# Designing a minibinder for an IclR-family regulator

The target is an IclR-family transcriptional regulator from Actinomycetes, possibly just one domain of it. The site combines exposed β-strands, the largely hydrophobic face of a neighbouring helix, and surrounding loops.

Target sequence: MHLAAFEGRDVVYIDKFESRHPVRMYSRIGLTASLHSAAVAKVLLADLPTERREAIATSIDYVKATENTIMSPRALLAELSTVRQQGWAQDNCEHEPLVHRIAVPIRDASGAVVAAASTSVPTMLLDAAGLLDLLPGLATTAEAISRELGYLPKGTAP

Starting binder, 63 residues: SRRRMKLKFTIEDKDGEKKKFVLELPDDFVELGIKVKVAVRKKSVRIVEAEVVYDDDDFDFDF

Predicted starting complex, target first:
Amino acid sequence: MHLAAFEGRDVVYIDKFESRHPVRMYSRIGLTASLHSAAVAKVLLADLPTERREAIATSIDYVKATENTIMSPRALLAELSTVRQQGWAQDNCEHEPLVHRIAVPIRDASGAVVAAASTSVPTMLLDAAGLLDLLPGLATTAEAISRELGYLPKGTAP
Amino acid sequence: SRRRMKLKFTIEDKDGEKKKFVLELPDDFVELGIKVKVAVRKKSVRIVEAEVVYDDDDFDFDF
């Protein structure tokens, strides 16, 4: 499991399997692509105030990582609107070829998204339906974490 | 067949309080190349420990 701190365009990862917390900056070309293609980045960006979300989307260097990479601020903002509406995000081989991901929000007492949890898998090992089968468990865990952070969701329906 | 293995982890909030959580995963998630990531916005939370375990009730019966 990786923990990443989002601050502006920077993401900090902690690799739990090696019991270290490697620090990564998105200023490098490959890492910059993560903001417009990574499912966790989409979850975090989708919750930002509109002006800040638009400013970040406009500032991204849209490096094409795959045939599916989102390549414009307009397309990214449309994707983020879908993420806000459905409550989760997908990276459909947009960051890496043959790797797909889902991500869900973790919220605090204010209702703001403070973290995002994701699962990823090579498409050769688990197809799209199999990946989506992981979504309920991921969401349940994220909701448990949010509740411990003081999040009190108002109603469960739209 | 994609259930039974668990990722147990501890999250520390901004006040230093630690809580344990469980994410259920397919029983072969390491061999499937499944990776779990938590991206955190600023020092709101952090993961302070994590381990992959087989379910403690993987014994045929609860003790």
């Amino acid at each position: 499991m990786h923990l990443a701190a989002f601050e502006g365009r920077d993401v900090v990862y902690i690799d739990k399997f090696e019991s270290r917390h490697p620090v990564r900056m998105y200023s490098r070309i490959g890492l910059t692509a993560s903001l417009h293609s990574a499912a966790v980045a989409k979850v975090l960006l989708a919750d930002l105030p509109t002006e800040r979300r638009e400013a970040i989307a406009t500032s991204i260097d849209y490096v094409k990582a795959t045939e599916n990479t989102i390549m414009s601020p307009r397309a990214l903002l449309a994707e983020l609107s879908t993420v806000r509406q459905q409550g989760w995000a997908q990276d459909n081989c947009e960051h890496e070829p043959l790797v797909h991901r889902i991500a869900v929000p973790i919220r605090d007492a204010s209702g703001a998204v403070v973290a995002a949890a994701s699962t990823s898998v090579p498409t050769m090992l688990l197809d799209a339906a199999g990946l989506l089968d992981l979504l309920p468990g991921l969401a349940t865990t994220a909701e448990a974490i949010s509740r411990e952070l003081g999040y009190l969701p108002k109603g469960t329906a739209p | 067949s994609r259930r039974r293995m668990k990722l147990k982890f501890t999250i520390e909030d901004k006040d230093g309080e630690k809580k344990k959580f469980v994410l259920e995963l397919p029983d072969d998630f390491v061999e499937l190349g499944i990776k779990v990531k938590v991206a955190v916005r600023k020092k709101s939370v952090r993961i302070v420990e994590a381990e992959v375990v087989y379910d403690d009730d993987d014994f045929d019966f609860d003790f």

The structures and binding outcomes described here all come from prediction, and none has been measured.

In the starting model, the binder's third strand pairs with the target strand running from V114 to S120, while its first two strands rest against the target helix spanning L134 to L149. Every change is made to the binder, and each trial builds on the current lead, initially the starting design.

## Trial 1: R2Q/F21Y

Binder R2 has no stable target contact, while F21, in strand 2, lies against target A144, I145 and E148. R2Q/F21Y is expected to lower affinity. The variant cannot be placed with confidence. Tyrosine's hydroxyl may suit this largely nonpolar patch poorly, though R2Q could also contribute.

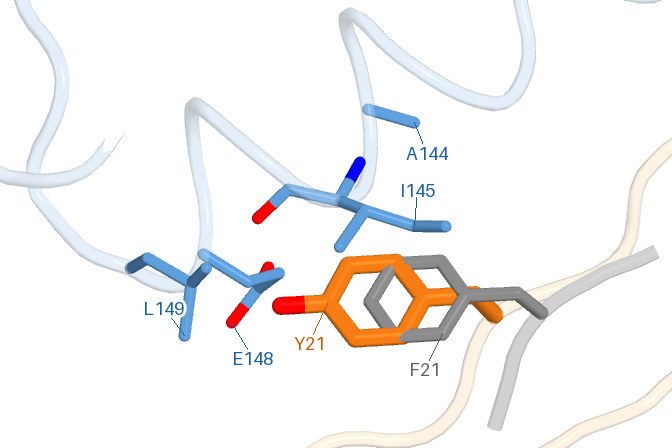
F21Y, superposed on the earlier pose beside target A144, I145 and E148, with the old side chain gray, the new one orange and target residues blue. Here and below, any dashes link polar atoms that lie close in one sampled model; the description keeps to bonds found in a majority of the models.

## Trial 2: F21L/L32K/I47T

Binder F21 covers the target helix, loop residue L32 touches target L125, and I47 has no consistent partner. With these changes introduced, predicted affinity falls. No reliable pose emerges. Each change shrinks a hydrophobic side chain or makes it polar, so lost burial is a plausible cause.

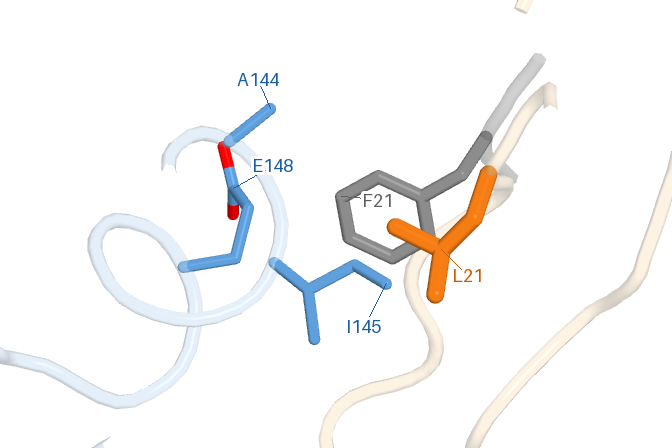
F21L, superposed on the earlier pose beside target A144, I145 and E148.

## Trial 3: K37E/Y54D

Binder K37, in strand 3, hydrogen-bonds through its backbone to target S118, and Y54 makes no lasting contact. The predicted effect of K37E/Y54D is an improvement, and this becomes the current lead.

E37 keeps the backbone bond, forms a salt bridge with target R9 and contacts target V11, while D54 only grazes target F17. Replacing a positive charge with a negative one near an arginine is the likeliest explanation, although the changes are not separated.

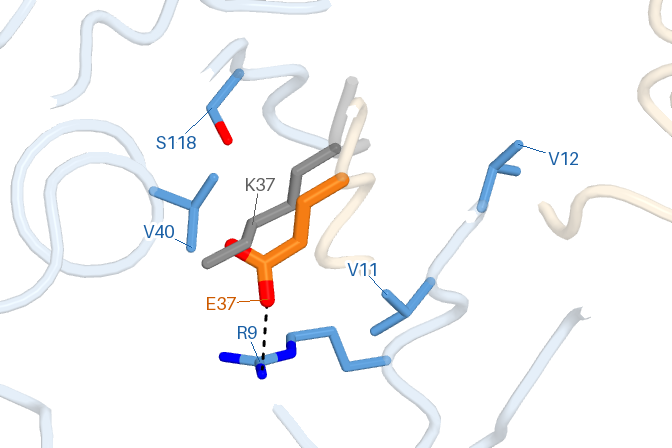
K37E among target R9, V11 and S118, with the old binder superposed on the new pose.

## Trial 4: L7Y/I11V/F21L

In binder strand 1, L7 sits against target V12 and I14, and I11 against target I145. Binder F21 covers target A144, I145 and E148. Predicted binding with these changes worsens.

The pose shifts. Y7 keeps only target I14, V11 loses its contact, and L21 trades target A144 for L149. Despite some new contacts, binder F9 and V22 let go of target T141. Smaller side chains probably fit the helix less well.

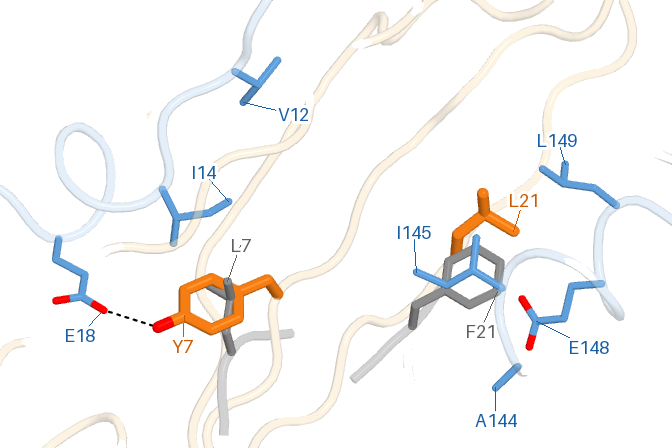
F21L and L7Y with target V12, I14, A144, I145, E148 and L149.

## Trial 5: V36H/K42Y

Binder V36, in strand 3, shares backbone hydrogen bonding with target V12, and loop residue K42 brushes target E7. In this variant, predicted recognition is far poorer than in the current lead. Its placement is uncertain. Histidine is more polar than valine and less inclined to form strands, which could disturb the pairing.

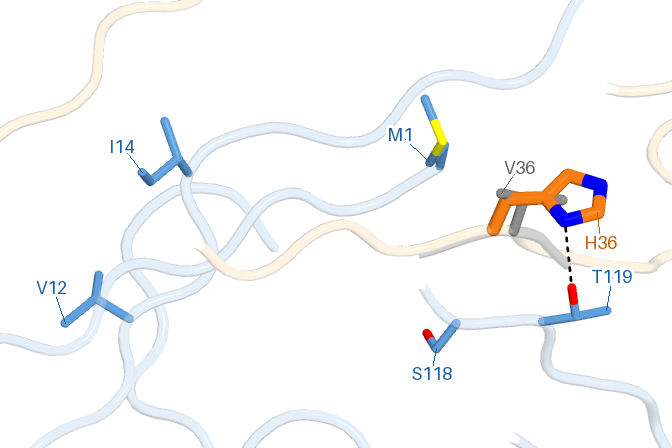
V36H near target V12, I14, S118 and T119.

## Trial 6: L7N/V30I/A50K

Binder L7 contacts target V12 and I14, V30 contacts target K16 and F17, and A50 pairs by its backbone with target V23. These changes are expected to lower affinity sharply. There is no dependable model of the complex. Polar asparagine on a hydrophobic patch is one suspect, and a long, charged lysine replacing alanine is another.

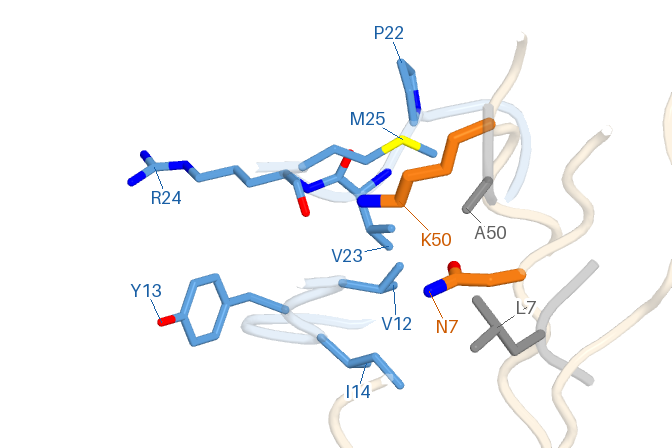
A50K and L7N, superposed on the earlier pose near target V12, I14 and V23.

## Trial 7: E31L/A39L/V45S

Binder E31 skims target L125, and V45 rests on target L149. Binder A39, in strand 3, touches target V40 and hydrogen-bonds to the backbone of target A116. With these changes, predicted affinity drops steeply. The binder finds no convincing position. Leucine may crowd the space alanine occupies, and serine gives up a hydrophobic side chain at the helix.

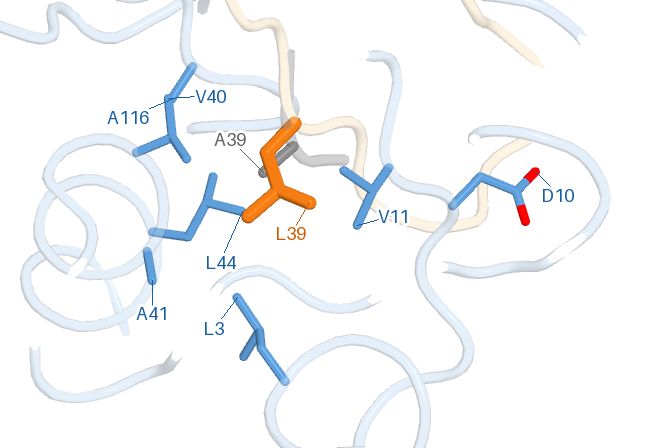
A39L among target V11, V40, L44 and A116.

## Trial 8: L7I/P26D

Binder L7 lies on target V12 and I14, and loop residue P26 on target L134. The modelled effect of L7I/P26D is a large reduction in binding. The pose is unresolved. P26D is the more drastic change, putting charge beside a leucine and freeing a constrained backbone, but isoleucine's different branching could matter too.

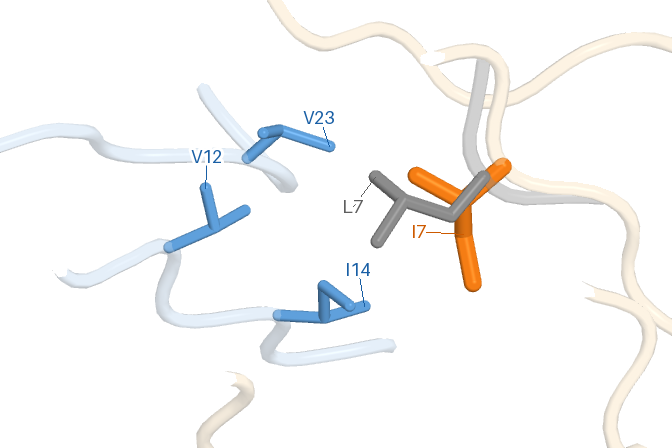
L7I beside target V12, I14 and V23.

## Trial 9: V36Y/V52A

Binder V36 pairs with the backbone of target V12, while V52, in strand 4, covers target I14 and F17. Predicted binding with V36Y/V52A weakens.

Y36 reaches target I14, T119 and L138 but loses the bond to V12, and A52 only grazes target H21 and V23. Binder V22 also loses its hydrogen bond to target T141. The ring's added contacts apparently do not cover these losses.

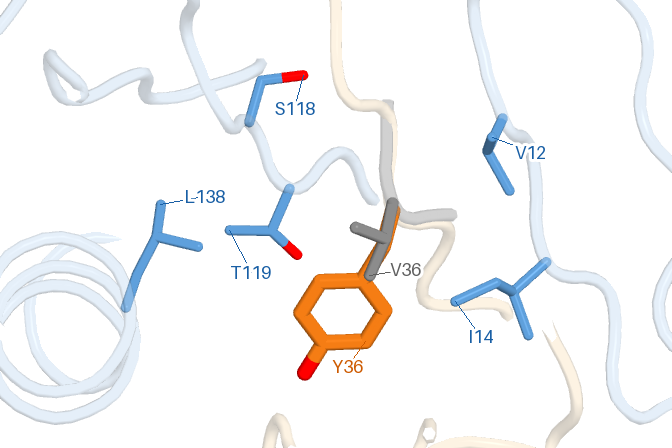
V36Y among target V12, I14, T119 and L138.

## Trial 10: P26F/S44W

These binder loop residues both meet hydrophobic partners, P26 at target L134 and S44 at target V114. The P26F/S44W variant is predicted to recognize the target much less well than the current lead. No pose can be trusted. The rings may be too bulky, or the first loop may depend on proline's shape.

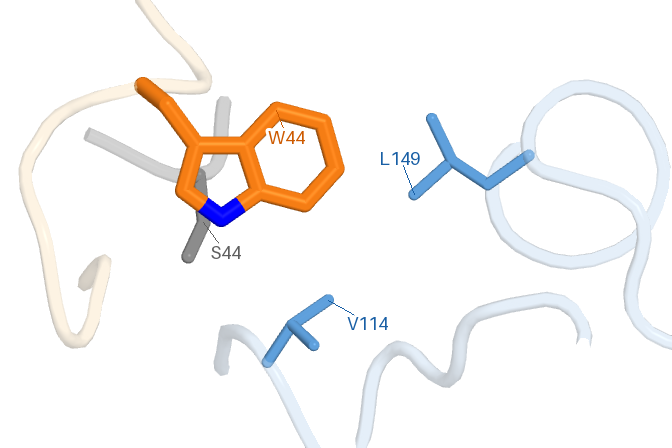
S44W near target V114 and L149.

## Trial 11: F21S/A39Q

Binder F21 lies on the target helix, and A39 sits by target V40 while pairing with target A116. F21S/A39Q is expected to cost a great deal of affinity. Again the binder cannot be located reliably. Serine removes the ring's hydrophobic surface, while glutamine, like leucine earlier, may be too large for position 39.

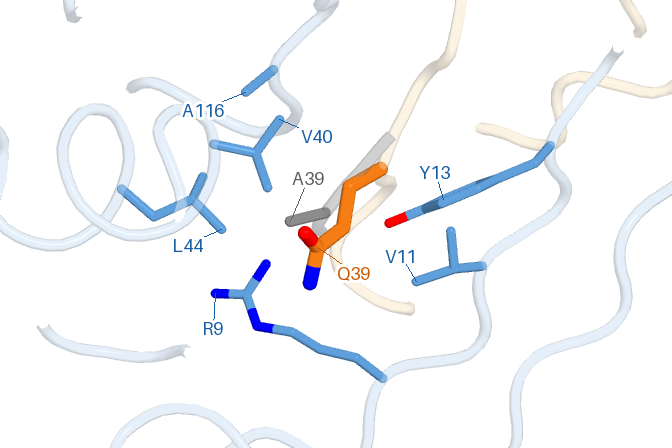
A39Q among target V11, V40, L44 and A116.

## Trial 12: K35E/K42D

Binder K35 leans on target Y13 and hydrogen-bonds to the backbone of target S120, while K42 barely reaches target E7. With K35E/K42D introduced, predicted affinity rises, giving a new current lead.

The pose shifts. E35 keeps the S120 bond but leaves target Y13, and D42 brushes target I29. Binder M5, L7 and F29 gain contacts with target H21, M25 and V23, respectively. Neither acid forms a salt bridge, so the benefit may come indirectly from this repacking.

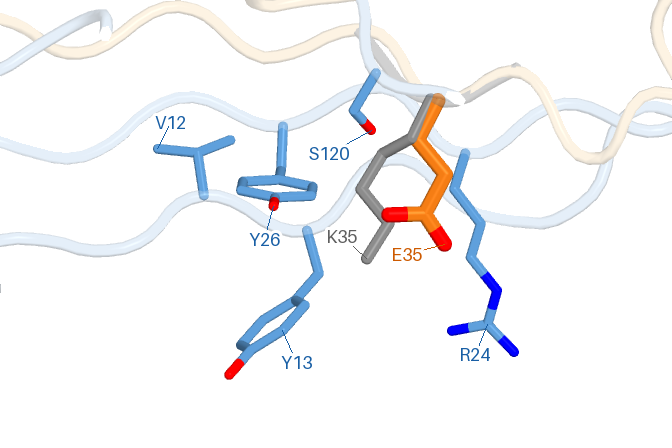
K35E near target Y13, R24, Y26 and S120.

## Trial 13: I47V/V52P

In binder strand 4, I47 now contacts target I14 and M25, and V52 contacts target V23. The predicted effect of I47V/V52P is a reduction in binding.

V47 keeps only target M25, P52 has no stable partner, and binder M5 leaves target H21. Proline lacks the backbone NH used in strand pairing, making it the likelier liability.

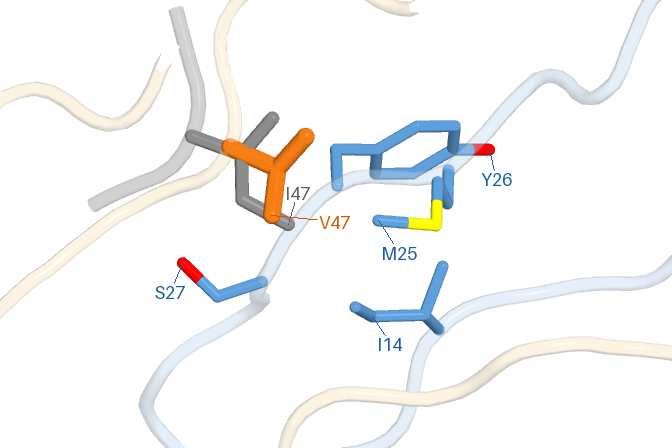
I47V beside target I14 and M25.

## Trial 14: G33L/I34G/I47V

Binder G33 lightly touches target S120, V121, P122 and L125. Its loop neighbour I34 rests on target V121, and I47 on target I14 and M25. Predicted binding improves, and all three changes pass into the current lead.

In a shifted pose, L33 lies against target P122 and L125, G34 only skims the surface, and V47 retains target M25. Leucine probably supplies useful burial while glycine lets the loop adjust. I47V has now appeared with both outcomes, so its own effect is unclear.

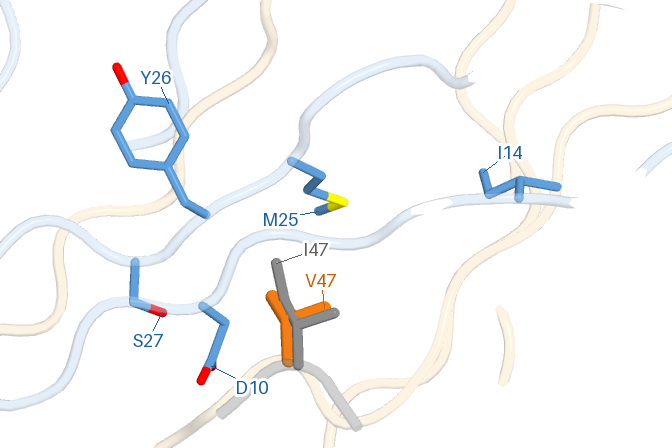
I47V with target I14, M25, Y26 and S27.

## Trial 15: L33K/E37D/F61G

Binder L33 covers target P122 and L125, and F61 has no regular partner. Binder E37 now touches target Y26, salt-bridges to target R28 and still pairs with target S118. Predicted recognition in this variant is about equal to that of the current lead, which stays in place.

K33 keeps leucine's contacts, presumably through its aliphatic stem, and G61 remains unengaged. D37 keeps the backbone bond and salt-bridges to target R9 instead, suggesting that either acid can find an arginine.

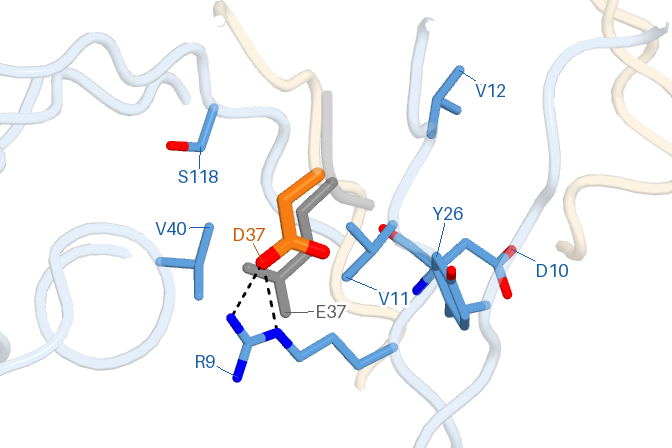
E37D among target R9, V11, Y26 and S118.

## Trial 16: L33G/G34V/D54Y

Binder L33 sits on target P122 and L125, G34 grazes target S120 and V121, and D54 has no persistent contact. These changes are expected to lower affinity greatly. No clear pose survives. They roughly restore the starting residues here, and the shifted interface may now need bulk at 33 and flexibility at 34, though D54Y could contribute.

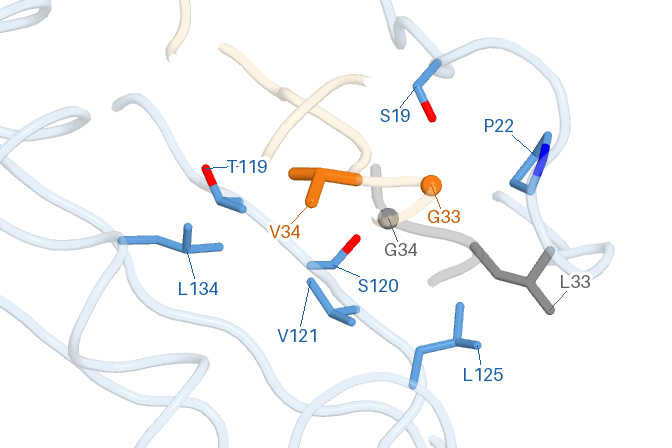
G34V and L33G near target S120, V121 and L125.

## Trial 17: V38F/V40S

In binder strand 3, V38 hydrogen-bonds to the backbone of target Y26, while V40 only brushes its surroundings, including target S27, V114 and A115. With V38F/V40S introduced, predicted affinity rises, and the variant becomes the current lead.

F38 presses against target I106 and A115 and pairs with the backbones of target Y26 and R28. S40 hydrogen-bonds to the backbones of target R28 and G30, and binder E35 gains contact with target Y26. Deeper packing and longer strand pairing probably work together.

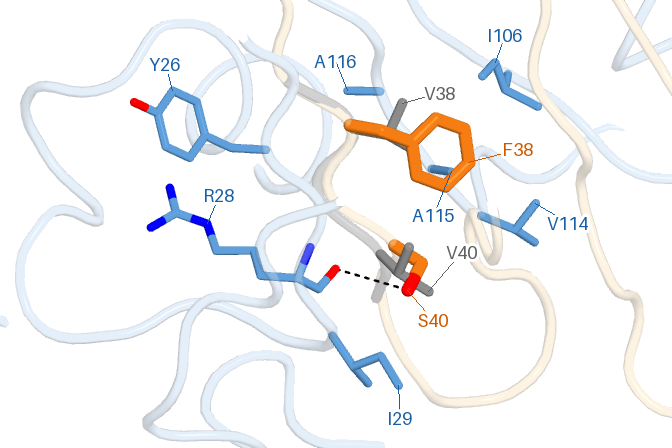
V38F and V40S among target Y26, R28, I106 and A115.

## What this target asks of a binder

The best design overall comes from trial 17 and carries G33L/I34G/K35E/K37E/V38F/V40S/K42D/I47V/Y54D. Its modelled interface is confident, and it is predicted to bind far better than the starting design.

Final binder: SRRRMKLKFTIEDKDGEKKKFVLELPDDFVELLGEVEFASRDKSVRVVEAEVVDDDDDFDFDF

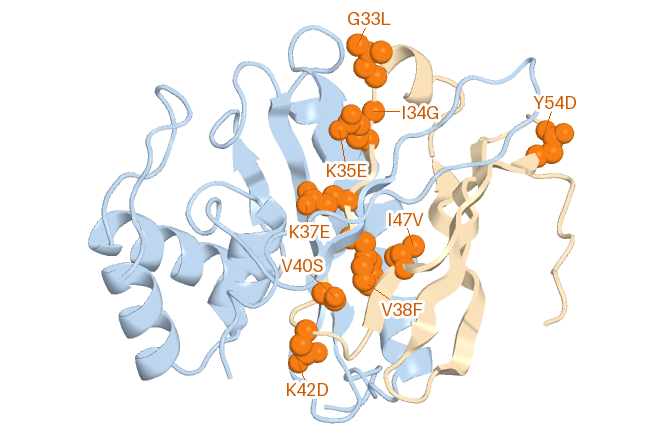
The final complex, with the target pale blue, the binder pale orange and side chains that differ from the start as orange spheres.

The predictions favor a binder strand paired on both edges. Binder positions 35, 37, 39 and 41 bond to the backbone of target S120, S118, A116 and V114, while 36, 38 and 40 pair with the target stretch from R24 to G30. Along this strand, the preferred combination is valine at 36, an acid at 37 near target arginines, phenylalanine at 38, and small residues at 39 and 40. Acids at 35 and 42 accompany a predicted gain, for less clear reasons.

Hydrophobic side chains surround this pairing. Binder F9, F21, L23, P26 and V45 line the target helix, where binder K19 adds a salt bridge to target E148. Binder L7 and V47 cover target M25, and V52 meets target I14 and V23. Near target P122 and L125, the models favor L32, an aliphatic chain at 33 and glycine at 34.

The predictions argue against replacing binder L7, F21 or P26, enlarging 36 or 39, or putting alanine or proline at 52. Since every trial combines changes, these preferences for individual positions remain inferences.